The starting design is a 72-residue minibinder built from helices and strands, and it has no settled way of sitting on its target: the prediction cannot place it with confidence. The target is a thioredoxin domain-containing protein from the Terrabacteria group, and the sequence given here may be a single domain of it.

Target sequence: MAPPSIVGGALRRIVPVAFAAALTACSSGISGPLPDPPTPVTATEFVTLVAAESPAVVNVWASWCLPCRSEAPLIAAGSQSHPGVAFIGLNVKDTESGASGFIAEFLSEADMIHVSDSSGRIPIDLGAGTGVPATFFYASDGTLIATHRGVIDEPTLARYLDEIDR

Starting binder sequence: RELIIVRDRDRNYYFDDYRDAYDFLLRVSRDDDNGPYGVKFGDYYGVYERRGDNPTYYRVDADDDLLDRILR

Modelled complex:
């Protein structure tokens, strides 16, 4: 009867290594290092990303957008309660430092992919116009099933999330 | 920390917390008086409008003439 290698493996597996190093790096509060800014994307790259990640929610936001600050906790909570849905933050017409600061303050607990469109043309092409925030809901087959312009409330967000998370 | 100025027609209102500024915008904007309102947030200038219950915010990268009309 061969003993399970768990005894030896357990000690070697706690070379908890990268995670322990990450803990030593992240001891600061708000004044600590900011997260990476959103990754710039072209319209073609954005469409490809959404298709690959669907079912998905796209949330259009900016750090200078007062209503965006108000809704961000709902977006973050939605990303946690619906892990089967990809959340994509589309940062528009912003600075890298503004966007990183917003993410650190409001979206640090969100499970999101962050991309940017410095021109703000992608939301226009999607029919949201120039206003922020806006939220788009894509079903698993990549079909855009809903567009919400302006601040979204919890019942509306939950309804669409439940619809696409099928 | 950052000074926020909300322009409602010919009056400026001053806030040091974005939540207070946003609560003010919600109170003064209604279906029949939904803006536009000029907003200065630090070095950023924008226009706030309310479309029914869905507040929307724009960044204005326009020239000084547009900013004067919005933030007068």
């Amino acid at each position: 009867m061969a003993p399970p290698s768990i005894v030896g493996g357990a000690l070697r597996r706690i070379v908890p290594v990268a995670f322990a190093a990450a803990l030593t790096a992240c001891s600061s509060g708000i004044s600590g290092p900011l997260p990476d800014p959103p990754t710039p994307v072209t319209a073609t790259e954005f469409v490809t990303l959404v298709a690959a990640e669907s079912p998905a929610v796209v949330n259009v936001w900016a750090s200078w957008c007062l209503p965006c600050r108000s809704e961000a906790p709902l977006i973050a909570a939605g990303s946690q309660s619906h892990p089967g849905v990809a959340f994509i933050g589309l940062n528009v017409k912003d600075t890298e430092s503004g966007a990183s600061g917003f993410i650190a303050e409001f979206l640090s607990e969100a499970d999101m992919i962050h991309v940017s469109d410095s021109s703000g043309r992608i939301p226009i092409d999607l029919g949201a116009g120039t206003g922020v925030p806006a939220t788009f809901f894509y079903a698993s087959d990549g079909t855009l099933i809903a567009t919400h312009r302006g601040v979204i409330d919890e019942p509306t967000l939950a309804r669409y999330l439940d619809e696409i998370d099928r | 920390r950052e000074l926020i100025i909300v322009r409602d027609r010919d009056r400026n209102y001053y806030f040091d917390d974005y939540r207070d500024a946003y609560d003010f915008l919600l109170r003064v904007s209604r279906d029949d008086d939904n803006g536009p309102y000029g907003v200065k947030f630090g070095d950023y200038y924008g226009v706030y409008e309310r479309r029914g219950d869905n507040p929307t915010y724009y960044r204005v990268d326009a020239d000084d003439d547009l900013l004067d009309r919005i933030l007068r």

All structures and binding outcomes described here are computed estimates, and none has been measured. Each variant carries one or more edits to the binder and is compared with the reference, the best design up to that point. The starting design is the first reference.

The first variant carries L25T, and it is predicted to underperform the reference. The edit replaces a leucine in the binder's first helix with a smaller, more polar residue that is less at home in helices. Neither design finds a reliable position on the target, so no contact explains the result. The reference keeps its leucine.

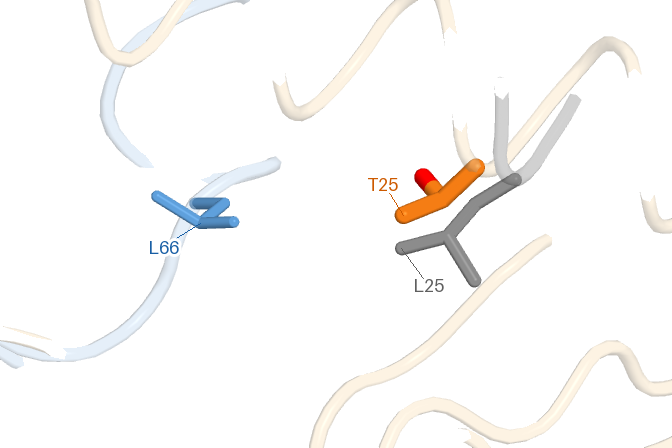
The binder edit L25T near target L66, with the old side chain in gray, the new one in orange and the target in blue. These views use one predicted model apiece and draw its polar contacts as dashes; the text follows the consensus of the predictions, so the two can differ.

Against the target, F41D, N54R and R59E together make for a worse binder in the prediction. They put an acid in place of an aromatic ring on the third strand, add a positive charge to a loop and reverse a charge on the fifth strand. The placement remains uncertain, so the decline cannot be traced to the interface. All three are dropped.

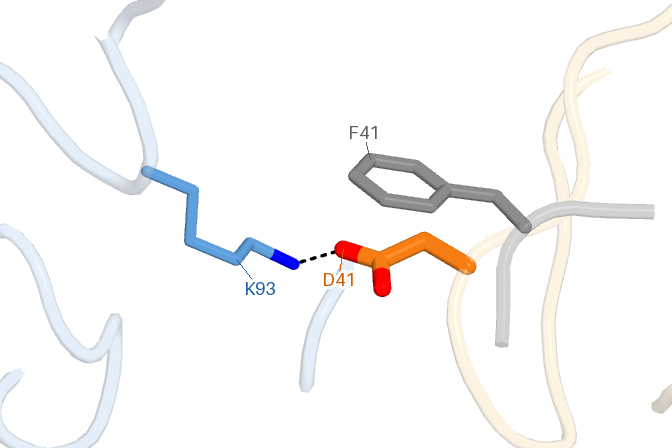
F41D with target K93, the old binder laid onto the new pose.

With V39A and Y44F included, the binder is expected to fall short of the reference. One edit shrinks a side chain on the third strand, and the other removes a hydroxyl on the fourth. Again there is no dependable pose from which to read a cause, and neither edit is kept.

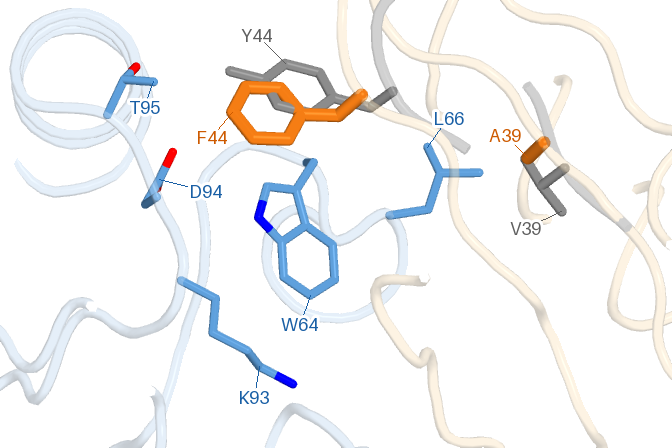
Y44F and V39A, with target W64, L66, K93, D94 and T95.

Y18F paired with F41D probably impairs binding, going by the model. The first helix loses a hydroxyl, and binder position 41 again trades its ring for an acid. Both variants containing aspartate here fare worse, but each has other edits and neither docks convincingly, so the evidence against it is weak. The starting design remains the reference.

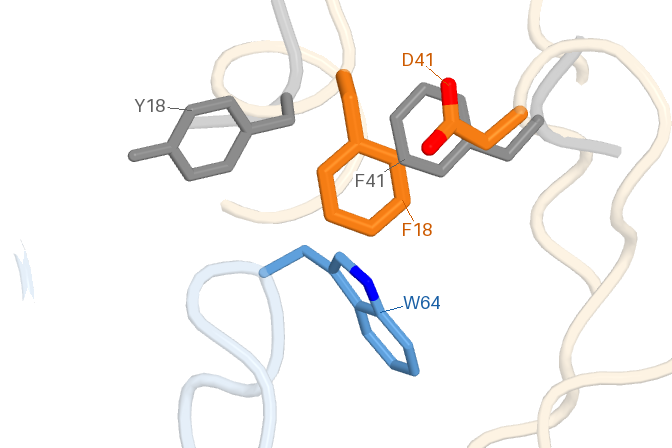
Y18F and F41D with target W64, the old binder laid onto the new pose.

For the V39Q variant, the predicted strength of binding shrinks. Valine suits strands well, and a longer, polar glutamine may support the binder's third strand less effectively. That is only an inference from general chemistry, since the complex is still too uncertain to offer contacts. The edit is discarded.

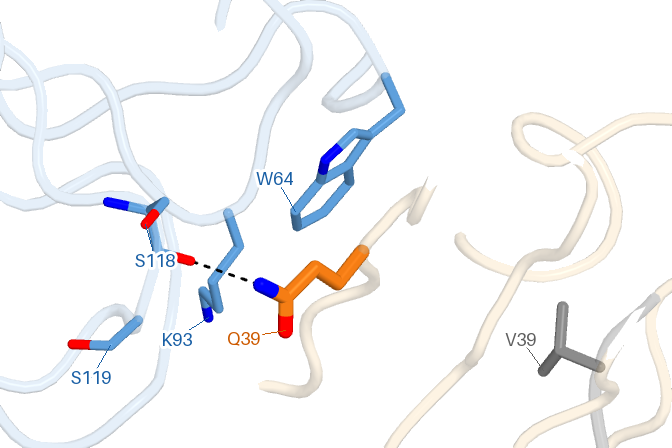
V39Q with target W64, K93, S118 and S119, the old binder laid onto the new pose.

The complex between the target and the variant with F41I and Y57F is predicted to hold together far more tightly than the reference complex. A well-defined pose now appears. Binder I41, on the third strand, rests against target L66. Binder F57, on the fifth, lays its ring against target W64, C65 and P67, while its backbone hydrogen-bonds to the backbone of target V132.

These target residues form a largely nonpolar patch. Phenylalanine can cover such a patch without having to find a partner for a hydroxyl, and isoleucine supplies a compact hydrocarbon surface nearby. That is a plausible reading, although the two edits arrive together and cannot be credited separately. Both are carried into the new reference.

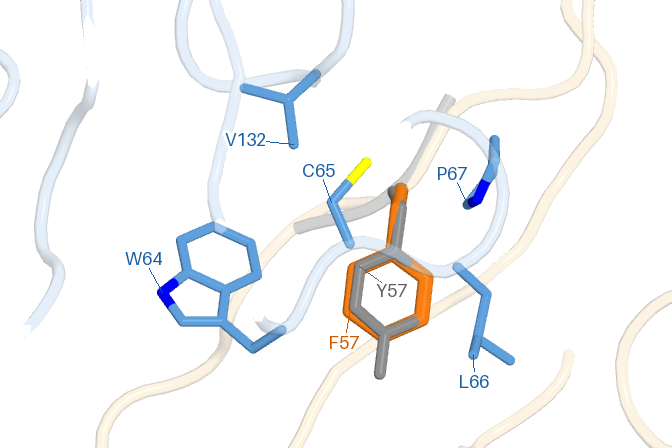
Y57F with target W64, C65, L66, P67 and V132.

The next variant carries L67K, and it is computed to outperform the reference. Binder position 67 lies in the second helix, where neither leucine nor lysine makes lasting contact with the target. Lysine may be more comfortable on an exposed helix face, but the contacts do not explain the gain. The reference now includes K67.

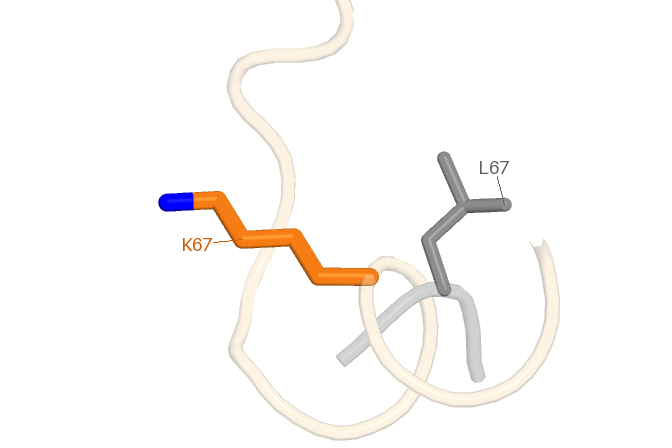
L67K, with no target residue close enough to be drawn.

I41E with R59V makes for a much worse binder in the model. In the reference, binder I41 lies against target W64 and L66. Binder R59 leans on target W64 and K93 and hydrogen-bonds to that lysine's backbone, despite the nearness of their positive charges. After the edits, the defined pose is gone. Glutamate would bring a charge to a nonpolar surface, and valine has neither arginine's reach nor its hydrogen-bonding groups. Either could be responsible, and both are rejected.

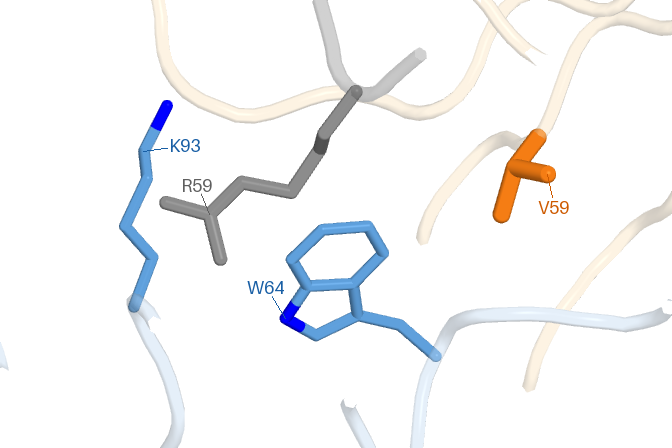
R59V with target W64 and K93, the variant laid onto the earlier design's pose.

As long as T56I is included, the binder is expected to underperform the reference. Threonine, on the binder's fifth strand, touches only target G131. Isoleucine keeps that contact and also reaches target V132, R149 and G150, so touching more of the target does not guarantee a better result. This stretch of glycine-rich loops may simply suit threonine's size and polarity better. T56 stays.

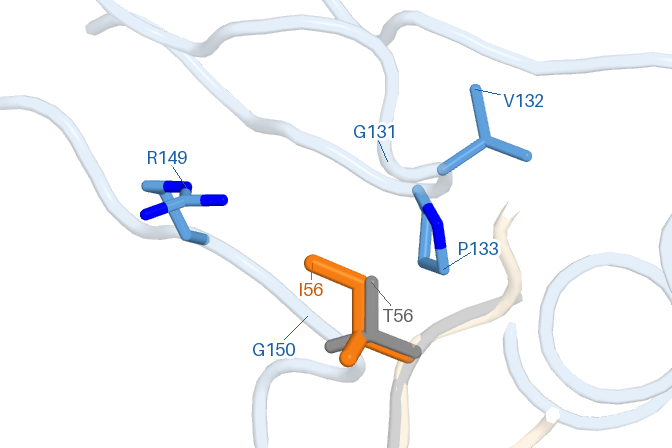
T56I with target G131, V132, P133, R149 and G150.

Y18E together with I41M probably impairs binding severely, according to the prediction. Binder Y18 had spread its ring from the first helix across target L66, R69 and F106, while binder I41 met target W64 and L66. The variant can no longer be placed reliably. Glutamate might in principle pair with target R69, but it cannot replace a broad aromatic face, and methionine is longer and more flexible than isoleucine. The share of each in the loss is unknown, and neither is kept.

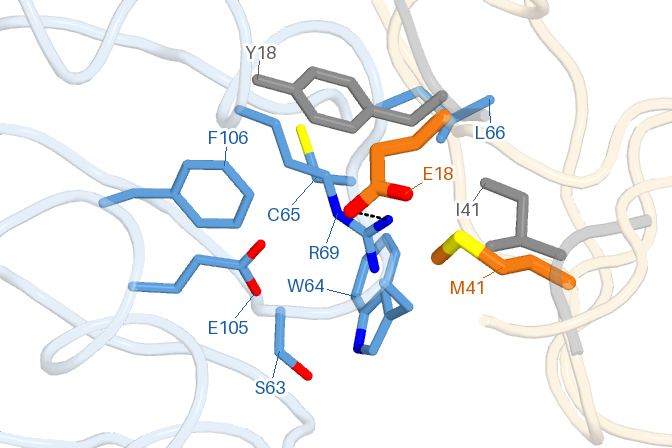
Y18E and I41M, with target S63, W64, C65, L66, R69, E105 and F106.

For the variant with Y22N, P36L and I41V, the computed strength of binding grows. Binder Y22, in the first helix, had pressed against target L66, P67 and S70. The smaller asparagine still touches L66 and now hydrogen-bonds both to its backbone and to S70, which seems a good match for the polar groups at the rim of the patch. On the third strand, binder position 36 stays clear of the target, and V41 only grazes target W64, L66 and R69.

Other contacts shift too. Binder R51 gains a hydrogen bond to the backbone of target R149, and binder N54 moves its bond from that backbone to the backbone of target V151. Binder F57 reaches target L66, while binder Y58 leaves target T130. The new bonds from N22 are an appealing explanation, but no variant isolates them. All three edits enter the reference.

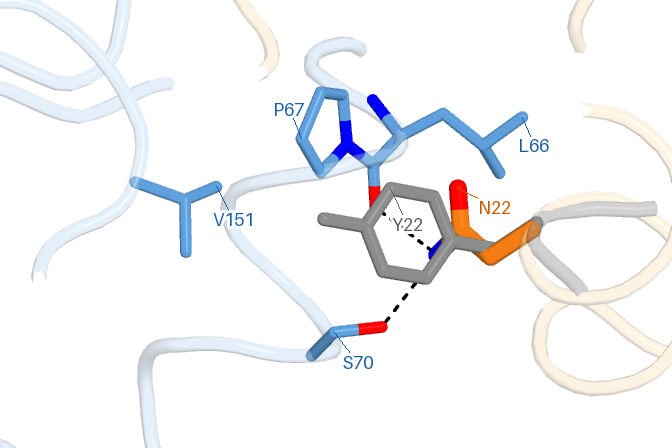
Y22N with target L66, P67, S70 and V151.

The variant combining Y44M, T56L and R59A is predicted to bind far less tightly than the reference. Binder M44 still meets target W64, as the tyrosine did, and binder L56 spreads beyond target G131 to V132, R149 and G150, much as isoleucine did. Binder A59 keeps a contact with target W64 but gives up both the packing and the hydrogen bond at target K93. Binder N54 also loses its bonds to target H148 and V151. Added packing elsewhere apparently cannot make up for these losses, and the set is dropped.

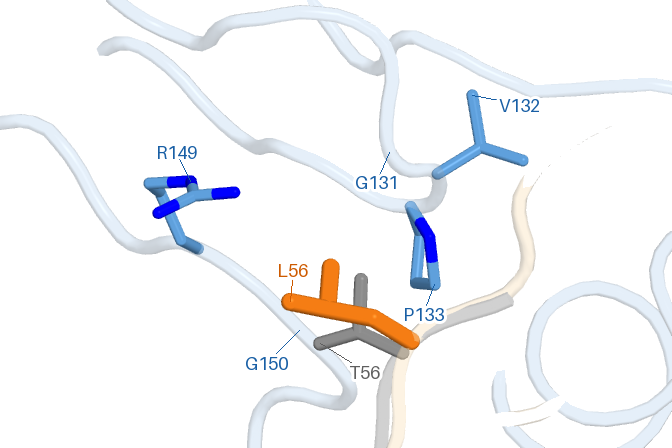
T56L with target G131, V132, P133, R149 and G150.

F57W with R59F is computed to underperform the reference by a wide margin. Binder W57 retains the phenylalanine's contacts and adds packing against target V132. Binder F59 still lies against target W64 and K93, and it removes the clash of like charges, but its ring cannot hydrogen-bond to the lysine's backbone. Further off, binder N22, R51 and N54 lose bonds to target S70, R149 and H148, respectively. The bulkier rings may nudge the binder out of alignment. Neither edit is retained.

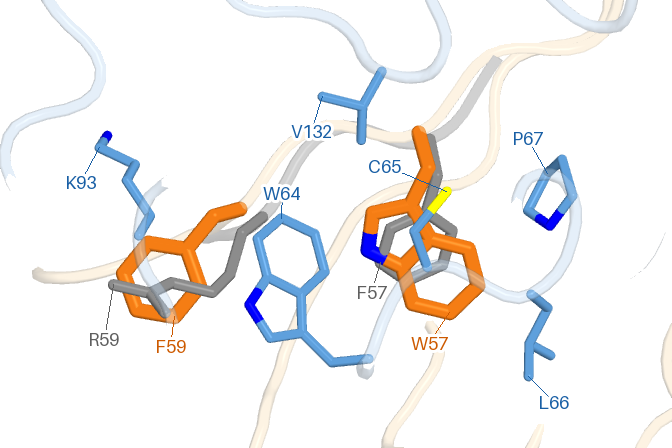
F57W and R59F, with target W64, C65, L66, P67, K93 and V132.

Against this target, Y18D with Y44L makes for a worse predicted binder. Binder D18 forms a salt bridge with target R69 but loses the tyrosine's contact with target F106, and the existing bridge from binder E2 to R69 disappears. One bridge has in effect replaced another. Binder L44 still touches target W64, but binder N22 loses its bond to the backbone of target L66, and binder F57 its contact with that leucine. Both acids tried at position 18 accompany a decline, which suggests that the ring matters, though neither is tested alone. The reference keeps both tyrosines.

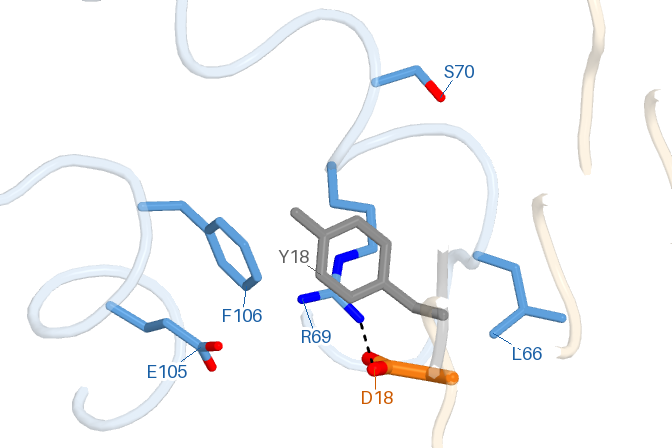
Y18D with target L66, R69, S70, E105 and F106.

With T56N and F57Y in place, the binder is expected to fall far behind the reference. The fifth strand appears to slip: binder position 56 moves from target G131 to P67, while binder position 57 leaves the patch around target W64 for G131 and loses its backbone bond to target V132. Binder R51 and N54 also lose their bonds to the target's backbone. A hydroxyl that fits poorly in the nonpolar patch could cause this shift, although the asparagine may contribute. Both edits are discarded.

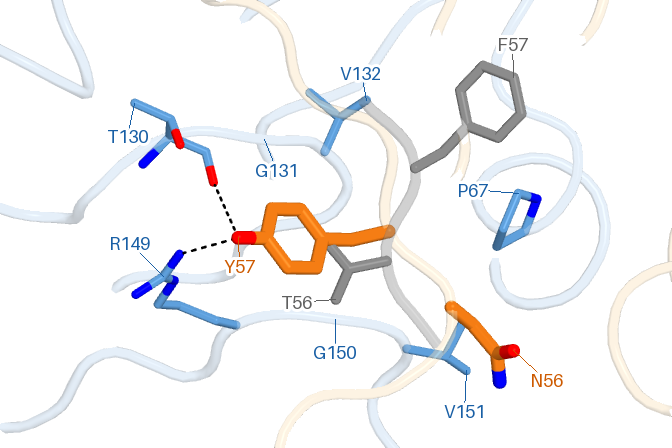
F57Y and T56N, with target P67, T130, G131, V132, R149, G150 and V151.

Y44L with F57Y probably does severe harm to binding, as modelled. Binder Y44 and F57 both lay against target W64, and with these edits no trustworthy pose remains. Y44L was compatible with a defined pose when paired with Y18D, whereas tyrosine at position 57 has now accompanied a large decline with different partner edits. Suspicion therefore falls mainly on its hydroxyl, without proof. The reference is unchanged.

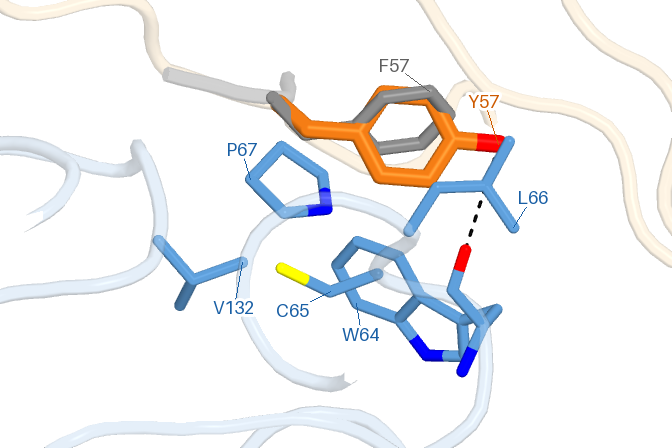
F57Y with target W64, C65, L66, P67 and V132.

The complex with the variant carrying E2H, Y48V and P55V is predicted to be much less tight than the reference complex. Binder H2 does not keep the glutamate's salt bridge to target R69, and binder V48, on the fourth strand, falls short of target P67, which the tyrosine touched. In the loop, binder V55 preserves the backbone bond to target V151 but packs against P67 instead. Binder N54 loses its bond to target H148 and takes over from binder R51 at the backbone of target R149. With so much changing, no single cause stands out, and none of the edits is kept.

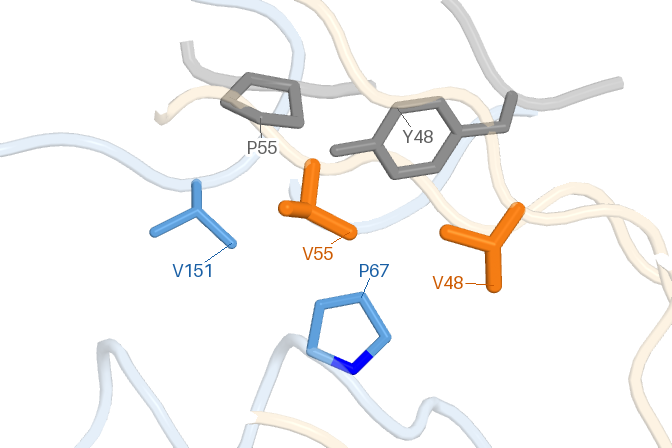
P55V and Y48V, with target P67 and V151.

The best design overall is the reference formed by Y22N, P36L and I41V. Relative to the start, it carries Y22N, P36L, F41V, Y57F and L67K. It has a confidently modelled interface and is predicted to bind far better than the starting design.

Final binder sequence: RELIIVRDRDRNYYFDDYRDANDFLLRVSRDDDNGLYGVKVGDYYGVYERRGDNPTFYRVDADDDLKDRILR

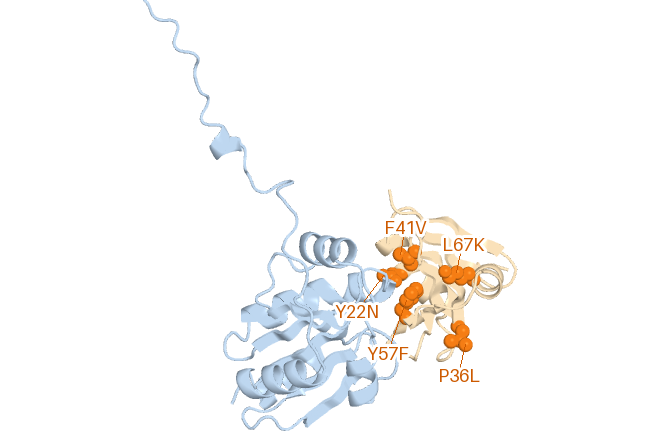
The whole final complex, with the target in pale blue, the binder in pale orange and the side chains that differ from the start as orange spheres.

For this target, the predictions favor a binder that covers the nonpolar patch at target W64, C65, L66 and P67. Phenylalanine at binder position 57 sits at its center, supported by binder I4 on target L66, Y44 on W64 and Y48 on P67. Binder position 41 does best with a compact, branched hydrocarbon, either isoleucine or valine. Backbone hydrogen bonds from binder P55 and F57 to target V151 and V132 hold the adjoining loop and strand in place, with threonine preferred at binder position 56.

Around this center, the predictions favor side chains that meet the target's polar groups. Binder N22 bonds to target S70 and the L66 backbone, and binder R51 and N54 engage the stretch from target H148 to V151. Binder E2 and D61 pair with target R69 and K93. Binder position 18 appears to need an aromatic face for target R69 and F106, and position 59 a long hydrogen-bond donor such as arginine for the K93 backbone. Away from the interface, lysine is favored over leucine at binder position 67.

The choices to avoid are tyrosine or tryptophan at binder position 57, larger hydrophobic residues at 56, acids at 18 or 41, and replacements at 59 that give up its hydrogen bond. Of these, only T56I is tested alone, so the rest are tendencies drawn from combined edits.